Sequence changes in a minibinder against Pcc1

The target is the transcription factor Pcc1 from Euryarchaeota. Its binding site combines the edge of a beta sheet with a neighbouring helical surface.

Target sequence: MMHEAIFTFETPDTGVIVRSLLPEAETDGAGRSWGTITETSESSFEIRIRAEDLTALRAALNTWLRLVQIAEEMVQTTKKAGRTNE

The starting design is a 64-residue minibinder that pairs a strand with the sheet edge and lays a helix alongside.

Starting sequence: NPKVYKHNIGGPSGENPIVAKMKYRVVGEPVLIEEVVILESPEDAMELLNDFFDEVEEVEEELQ

Predicted starting complex, target first:
């Protein structure tokens, strides 16, 4: 049984977040879960995860959501510091 | 039926709330769970994930 979870996020920082996470998303399918990140519009992206069991699905989601959180925090920190290149 | 969960909005200004739409299915079958959540802070995301998986586990048990 293959489980699939899809998380769609809406944020004006989509391009920066997706670009930051793409190298992490290039998964070889090393075993229990597979994840992708896709920019669905200029202000939205989705994370799609497939896993063979719910334990693997949960672990992968925890990892992906933490990575998204870190990327978003870095973007906000840059804005607060007033050092924006783009 | 999409469900909307609203968590406590207690932080400093929620100037950039993140709207998250979450779906779960077994591949090859229709979507079983679809929820929309407004996240005011990063901490809310972890609580949300736990609640989401409680529902996933209940639905998956019914498929057996």
């Amino acid at each position: 049984m293959m489980h699939e979870a899809i998380f769609t996020f809406e944020t004006p920082d989509t391009g920066v977040i997706v670009r930051s996470l793409l190298p992490e998303a290039e998964t070889d399918g090393a075993g229990r879960s597979w994840g992708t990140i896709t920019e669905t519009s200029e202000s939205s992206f989705e994370i799609r995860i497939r896993a063979e069991d719910l334990t693997a699905l949960r672990a992968a989601l925890n990892t992906w959501l933490r990575l998204v959180q870190i990327a978003e925090e870095m973007v906000q920190t840059t804005k607060k510091a007033g050092r924006t290149n783009e | 039926n999409p469900k909307v969960y609203k968590h406590n909005i207690g932080g400093p200004s929620g100037e950039n709330p993140i709207v998250a739409k979450m779906k779960y299915r077994v591949v090859g079958e229709p979507v079983l769970i679809e929820e929309v959540v407004i996240l005011e802070s990063p901490e809310d995301a972890m609580e949300l994930l736990n609640d989401f998986f409680d529902e996933v586990e209940e639905v998956e048990e019914e498929l057996q």

All structures and binding effects here are computed predictions, not measurements. Each candidate is made from, and compared with, the baseline, meaning the best design so far. Mutations always refer to the binder.

Would Y24L be a step backward for this binder?

Prediction: Yes, binding worsens. In the baseline, Y24 on the binder's strand hydrogen-bonds to target H3 and rests against target H3, L54 and L57. Leucine lacks both the ring and the hydroxyl, which may explain the decline, but this candidate cannot be placed reliably on the target.

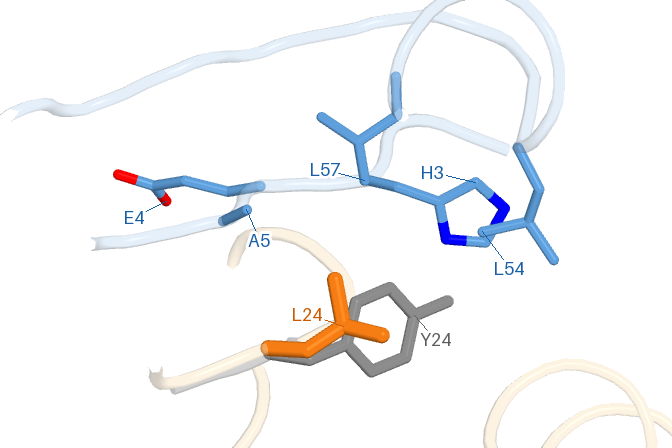
Y24L beside target H3, L54 and L57, with the old side chain gray, the new one orange and target residues blue. Dashes in these pictures mark polar contacts in a single prediction; the text goes by what most predictions agree on, which may be fewer bonds.

If A20V and E60I were adopted, would they be worth keeping?

Prediction: Yes, binding improves, and this becomes the baseline. Strand position 20 still touches target F9, now with a larger nonpolar group. Helix position 60 loses target H3 but keeps target L54, a natural partner for isoleucine. Binder F52 also gains contact with target A5 and L61. Neither mutation can be credited alone.

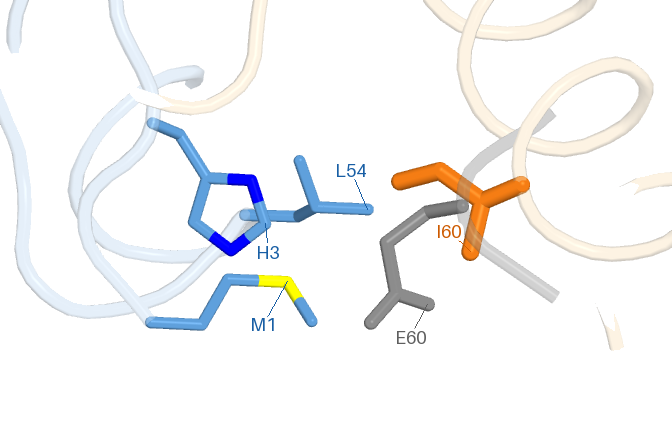
E60I with target M1, H3 and L54.

What is your best estimate: do V19N and F53E together strengthen, weaken or preserve binding?

Prediction: They weaken it. On the binder's helix, E53 forms a salt bridge with target R58 but gives up phenylalanine's contacts with target L57 and L61. On the strand, N19 keeps the backbone hydrogen bond to target E10 but no longer packs against it. Lost packing at either position could be responsible.

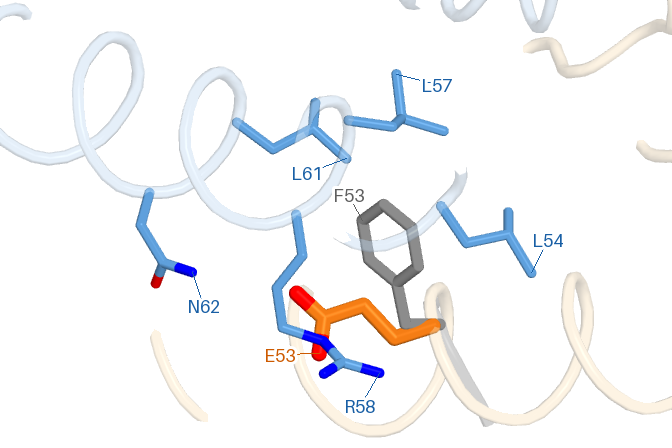
F53E with target L57, R58 and L61.

Is binding lost with N16D?

Prediction: No, it is roughly preserved, and the baseline stays. This binder loop residue only grazes target E72, Q76 and K79 as asparagine, and just K79 as aspartate. It seems too peripheral for the added charge to matter.

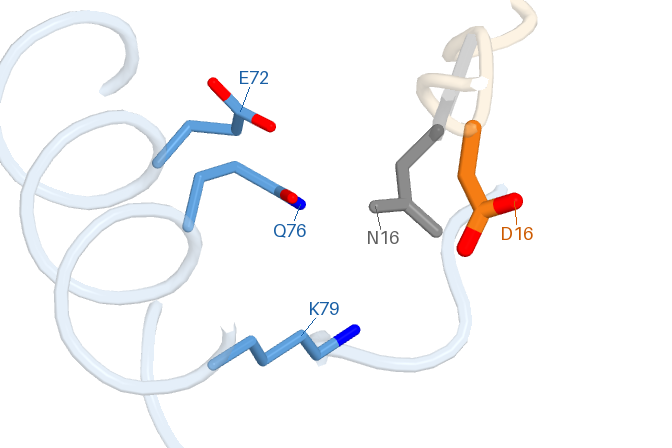
N16D with target E72, Q76 and K79.

How would you characterise the impact of M22F and Y24Q on the bound state?

Prediction: It is greatly destabilised. In the baseline strand, M22 lies against target F7, while Y24 engages target H3 and L57. The candidate yields no dependable model of the complex. Adding a rigid ring at 22, removing one at 24, or both could be the cause.

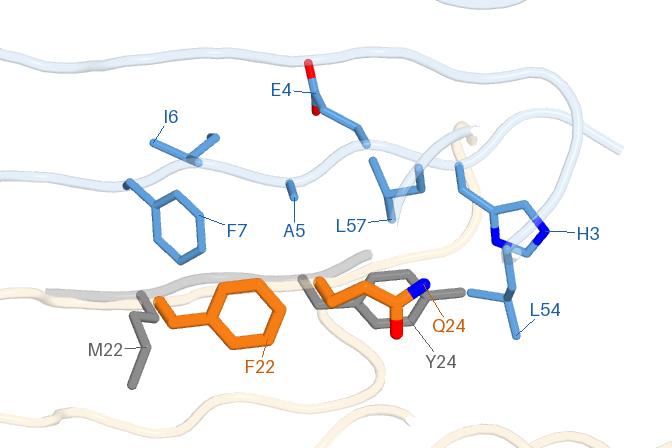
Y24Q and M22F with target H3, F7, L54 and L57.

Would K23F set this binder back?

Prediction: Yes, binding worsens sharply. K23 on the binder's strand makes a backbone hydrogen bond with target I6, which phenylalanine could in principle also make. The candidate's bound arrangement is uncertain, and the known contacts do not explain so large a drop.

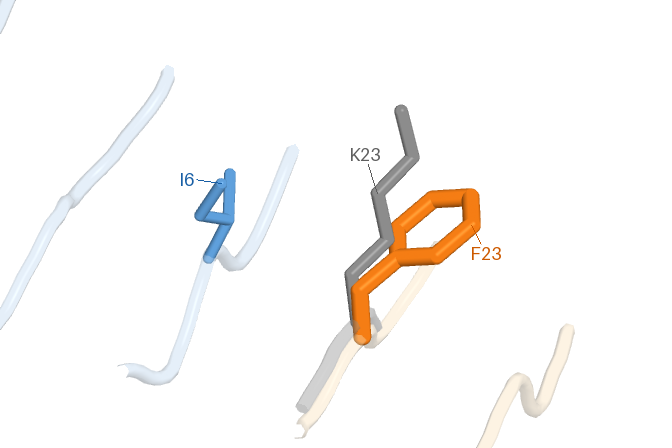
K23F with target I6.

Would F53M be worth keeping for binding purposes?

Prediction: Yes, binding improves greatly, and the mutation joins the baseline. Methionine meets the same target residues as phenylalanine: L57, R58 and L61. Elsewhere, binder K21 gains a salt bridge to target E10, and binder P42 and M46 reach target E72 and L65, respectively, though binder F52 leaves target A5. A flexible nonpolar chain may let the helix settle more closely than a rigid ring does.

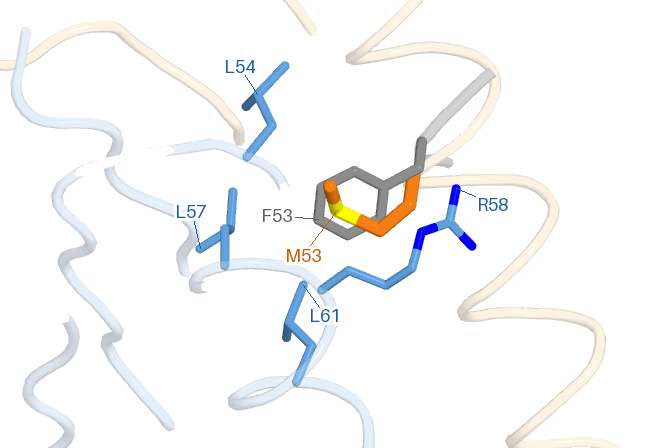
F53M with target L54, L57, R58 and L61.

By your estimate, do Y24A and E43R strengthen, weaken or preserve binding?

Prediction: They weaken it severely. Alanine loses tyrosine's hydrogen bond to target H3 and its packing with target H3 and L57. Helix position 43 is marginal before and after, while binder N50 loses its hydrogen bond to target R58. Given Y24L, the missing tyrosine is the likelier cause, although this pair does not isolate it.

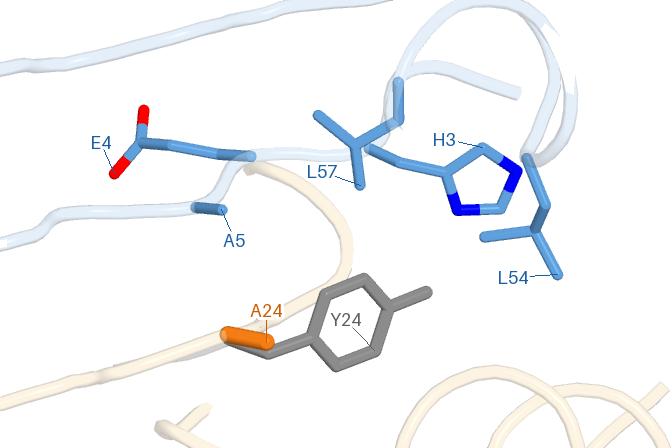
Y24A with target H3, E4, A5 and L57.

Does M53Q cost the design any binding?

Prediction: Yes, binding declines. Glutamine on the binder's helix hydrogen-bonds to target R58 and N62 but loses methionine's contacts with target L57 and L61. Binder M46 also parts from target L65 and R66. The new polar bonds apparently do not repay the lost nonpolar contact.

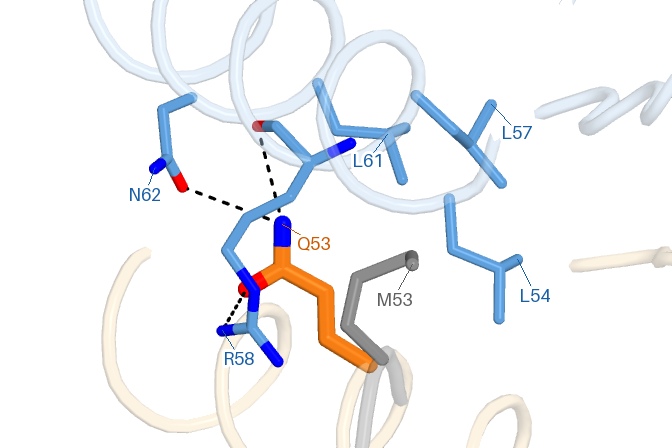
M53Q with target L57, R58, L61 and N62.

What does M22F alone do to the bound state?

Prediction: It destabilises it. Strand position 22 still touches target F7, but binder M53 loses target L61, and binder D54 loses its salt bridge to target R58. Binder E43 also comes near the like-charged target E73. The bulkier ring may be nudging the binder's helix out of position.

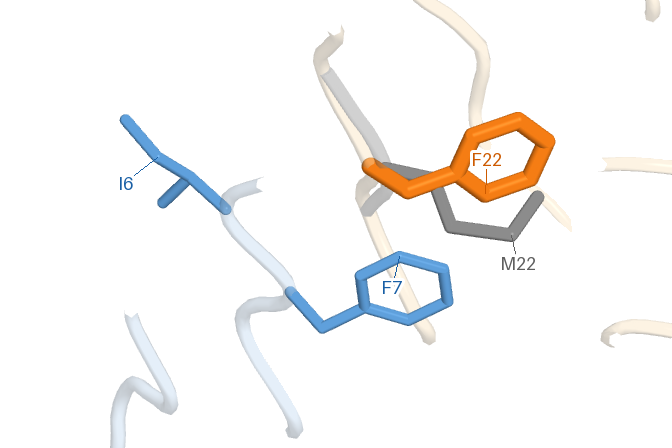
M22F with target I6 and F7.

Would F52Y be a step backward?

Prediction: No, more like standing still, so the baseline keeps F52. Tyrosine at this helix position retains target F7 and L61 and adds target A5, while binder M53 loses target L61. Either aromatic ring seems to serve.

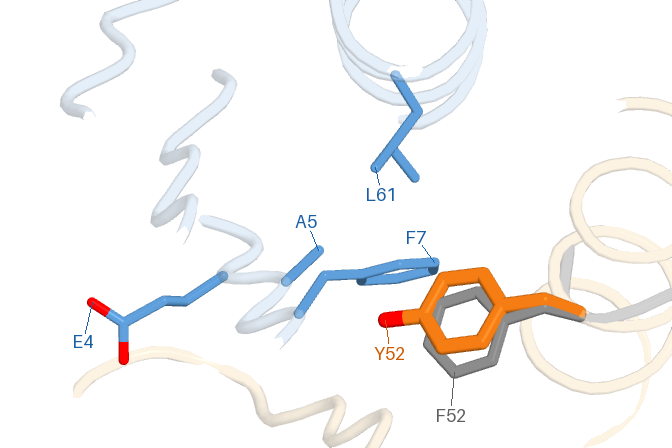
F52Y with target A5, F7 and L61.

If K21Y were adopted, would it earn its place?

Prediction: Not especially; binding barely changes, and it is not kept. The strand's backbone bond to target T8 persists. Tyrosine replaces the salt bridge to target E10 with a hydrogen bond and lies against target T8 and E10, apparently an even trade.

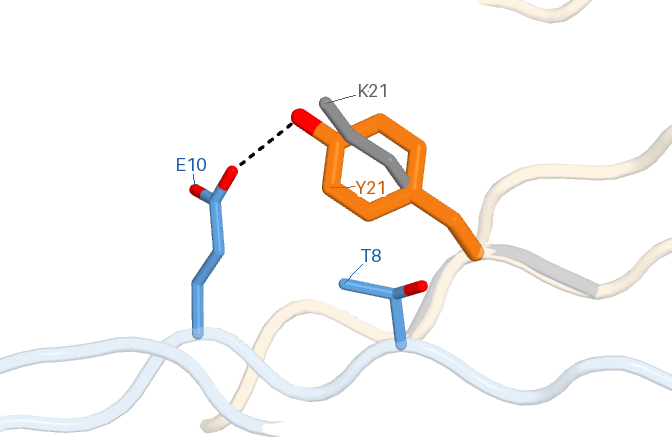
K21Y with target T8 and E10.

Would you expect M53D to strengthen, weaken or preserve binding?

Prediction: It weakens binding greatly. Aspartate forms a salt bridge with target R58 but loses target L57 and L61. Along the helix, binder M46 loses target L65, and binder N50 its hydrogen bond to target R58. As with glutamate and glutamine, a polar bond to the arginine seems a poor substitute for covering the leucines.

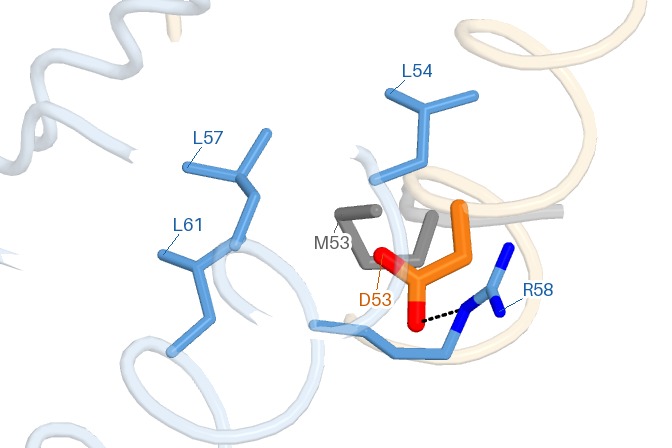
M53D with target L57, R58 and L61.

Is binding lost with V20E?

Prediction: Yes, it declines steeply. V20 on the binder's strand sits against target F9. No trustworthy bound structure emerges for the candidate, but burying a charge beside that nonpolar ring is a plausible penalty.

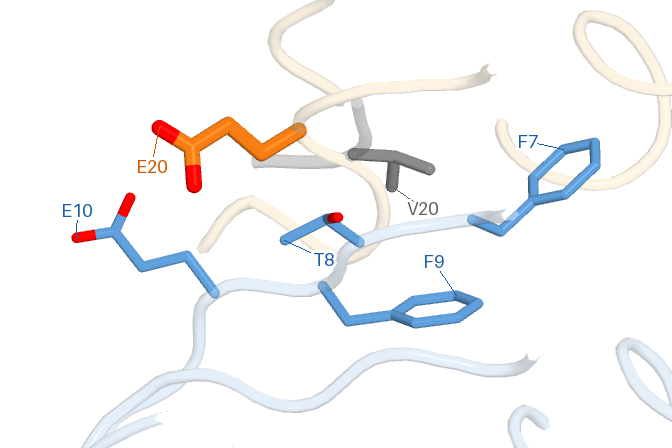
V20E with target F7 and F9.

How would you describe the effect of A45L on the bound state?

Prediction: It is stabilised, and this candidate becomes the baseline. Alanine on the binder's helix only brushes target L65 and Q69, whereas leucine nestles against target F9, L65, V68 and Q69. Binder V20 also gains target F7. The longer side chain probably fills a largely nonpolar space between the target's strand and helix.

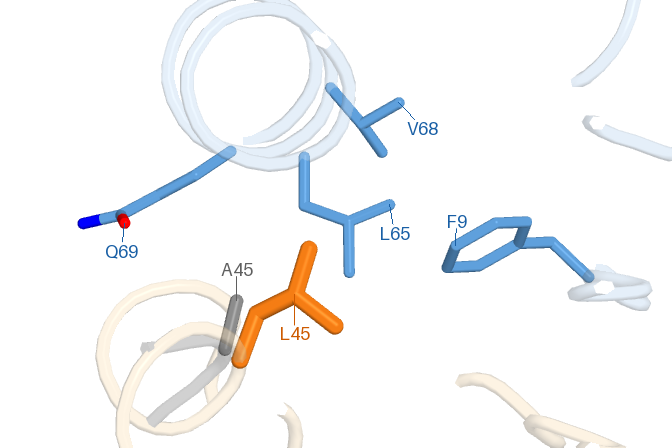
A45L with target F9, L65, V68 and Q69.

Would I60F move this binder backward?

Prediction: No, binding holds about level, and I60 stays. Isoleucine on the binder's helix touches target L54, and phenylalanine adds target M1 and H3. The broader contact brings no clear benefit, perhaps because it lies at the target's chain end.

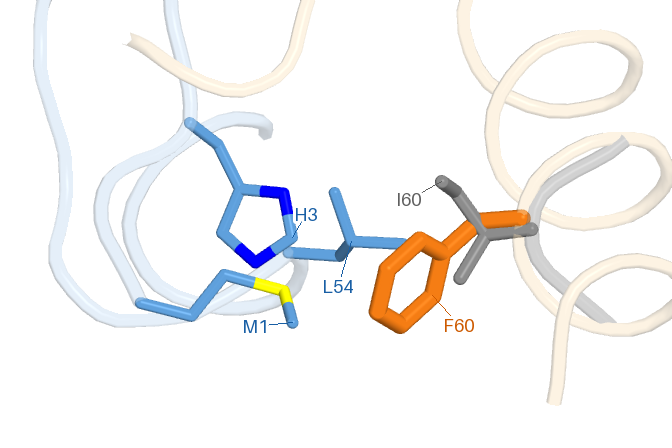
I60F with target M1, H3 and L54.

Would V19F and E43A be worth adopting together?

Prediction: Not especially; binding hardly moves, and neither is carried forward. Strand position 19 keeps both its backbone bond and its packing with target E10. Helix position 43 remains at the fringe of target Q69 and E73, so neither change appears to alter much locally.

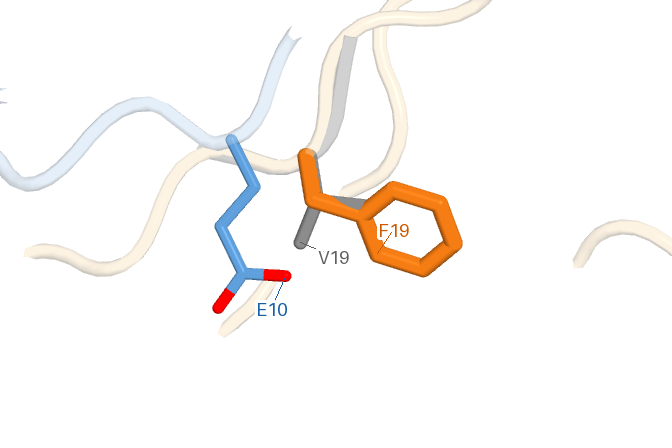
V19F with target E10.

What is your estimate for V19I: stronger, weaker or preserved binding?

Prediction: Preserved, leaving the baseline as it is. Like valine, isoleucine is a branched residue suited to strands, and it makes the same backbone bond and side-chain contact with target E10.

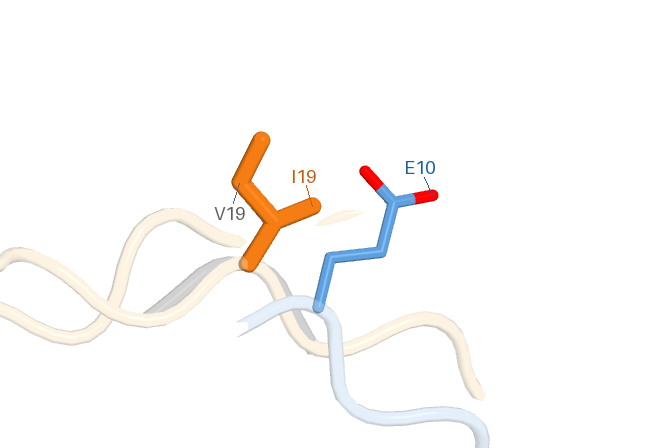
V19I with target E10.

Does binding fall with K23I?

Prediction: No, it is about the same, and the baseline is unchanged. The strand's backbone bond to target I6 remains. Lysine's charge therefore seems dispensable, suggesting that the K23F result reflects something particular to phenylalanine or to that earlier baseline.

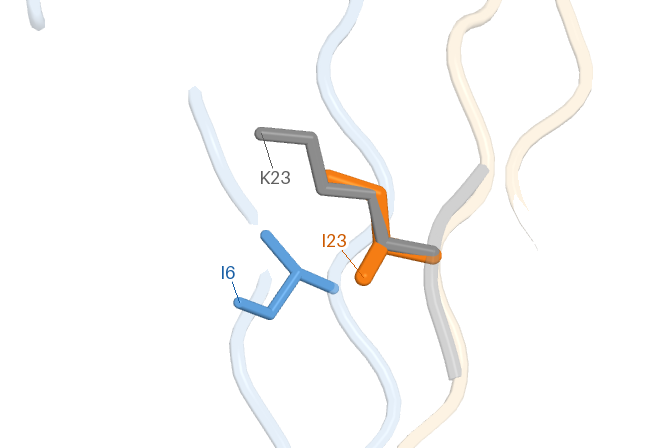
K23I with target I6.

The best design overall carries A20V, A45L, F53M and E60I. It is predicted to bind far better than the start, and its interface is modelled with confidence.

Final sequence: NPKVYKHNIGGPSGENPIVVKMKYRVVGEPVLIEEVVILESPEDLMELLNDFMDEVEEVIEELQ

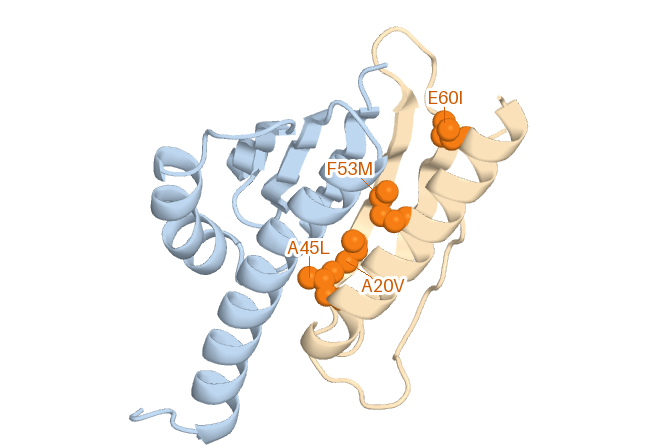
The final complex, with the target pale blue, the binder pale orange and side chains that differ from the start as orange spheres.

The predictions favor a binder whose residues 19 to 27 pair, backbone to backbone, with target M2 to E10. Along this stretch they favor valine at 20 against target F7 and F9, methionine at 22 against target F7, and tyrosine at 24, which both hydrogen-bonds and packs at target H3. Binder positions 19 and 21 tolerate some variety, as does loop position 16.

On the binder's helix, they favor leucine at 45 reaching target F9, L65 and V68, and flexible, nonpolar methionine at 53 covering target L57 and L61. Binder position 52 accepts phenylalanine or tyrosine, and 60 isoleucine or phenylalanine, though the gain from E60I is never separated from that of A20V. Binder M46 and L49 add packing, while binder N50, D54 and E57 supply polar partners for target R58; these positions are not themselves varied.

The predictions argue against polar or acidic residues at binder position 53, glutamate at 20, phenylalanine at 22 or 23, and replacing Y24. On this target, a new salt bridge or hydrogen bond is not expected to make up for lost nonpolar packing.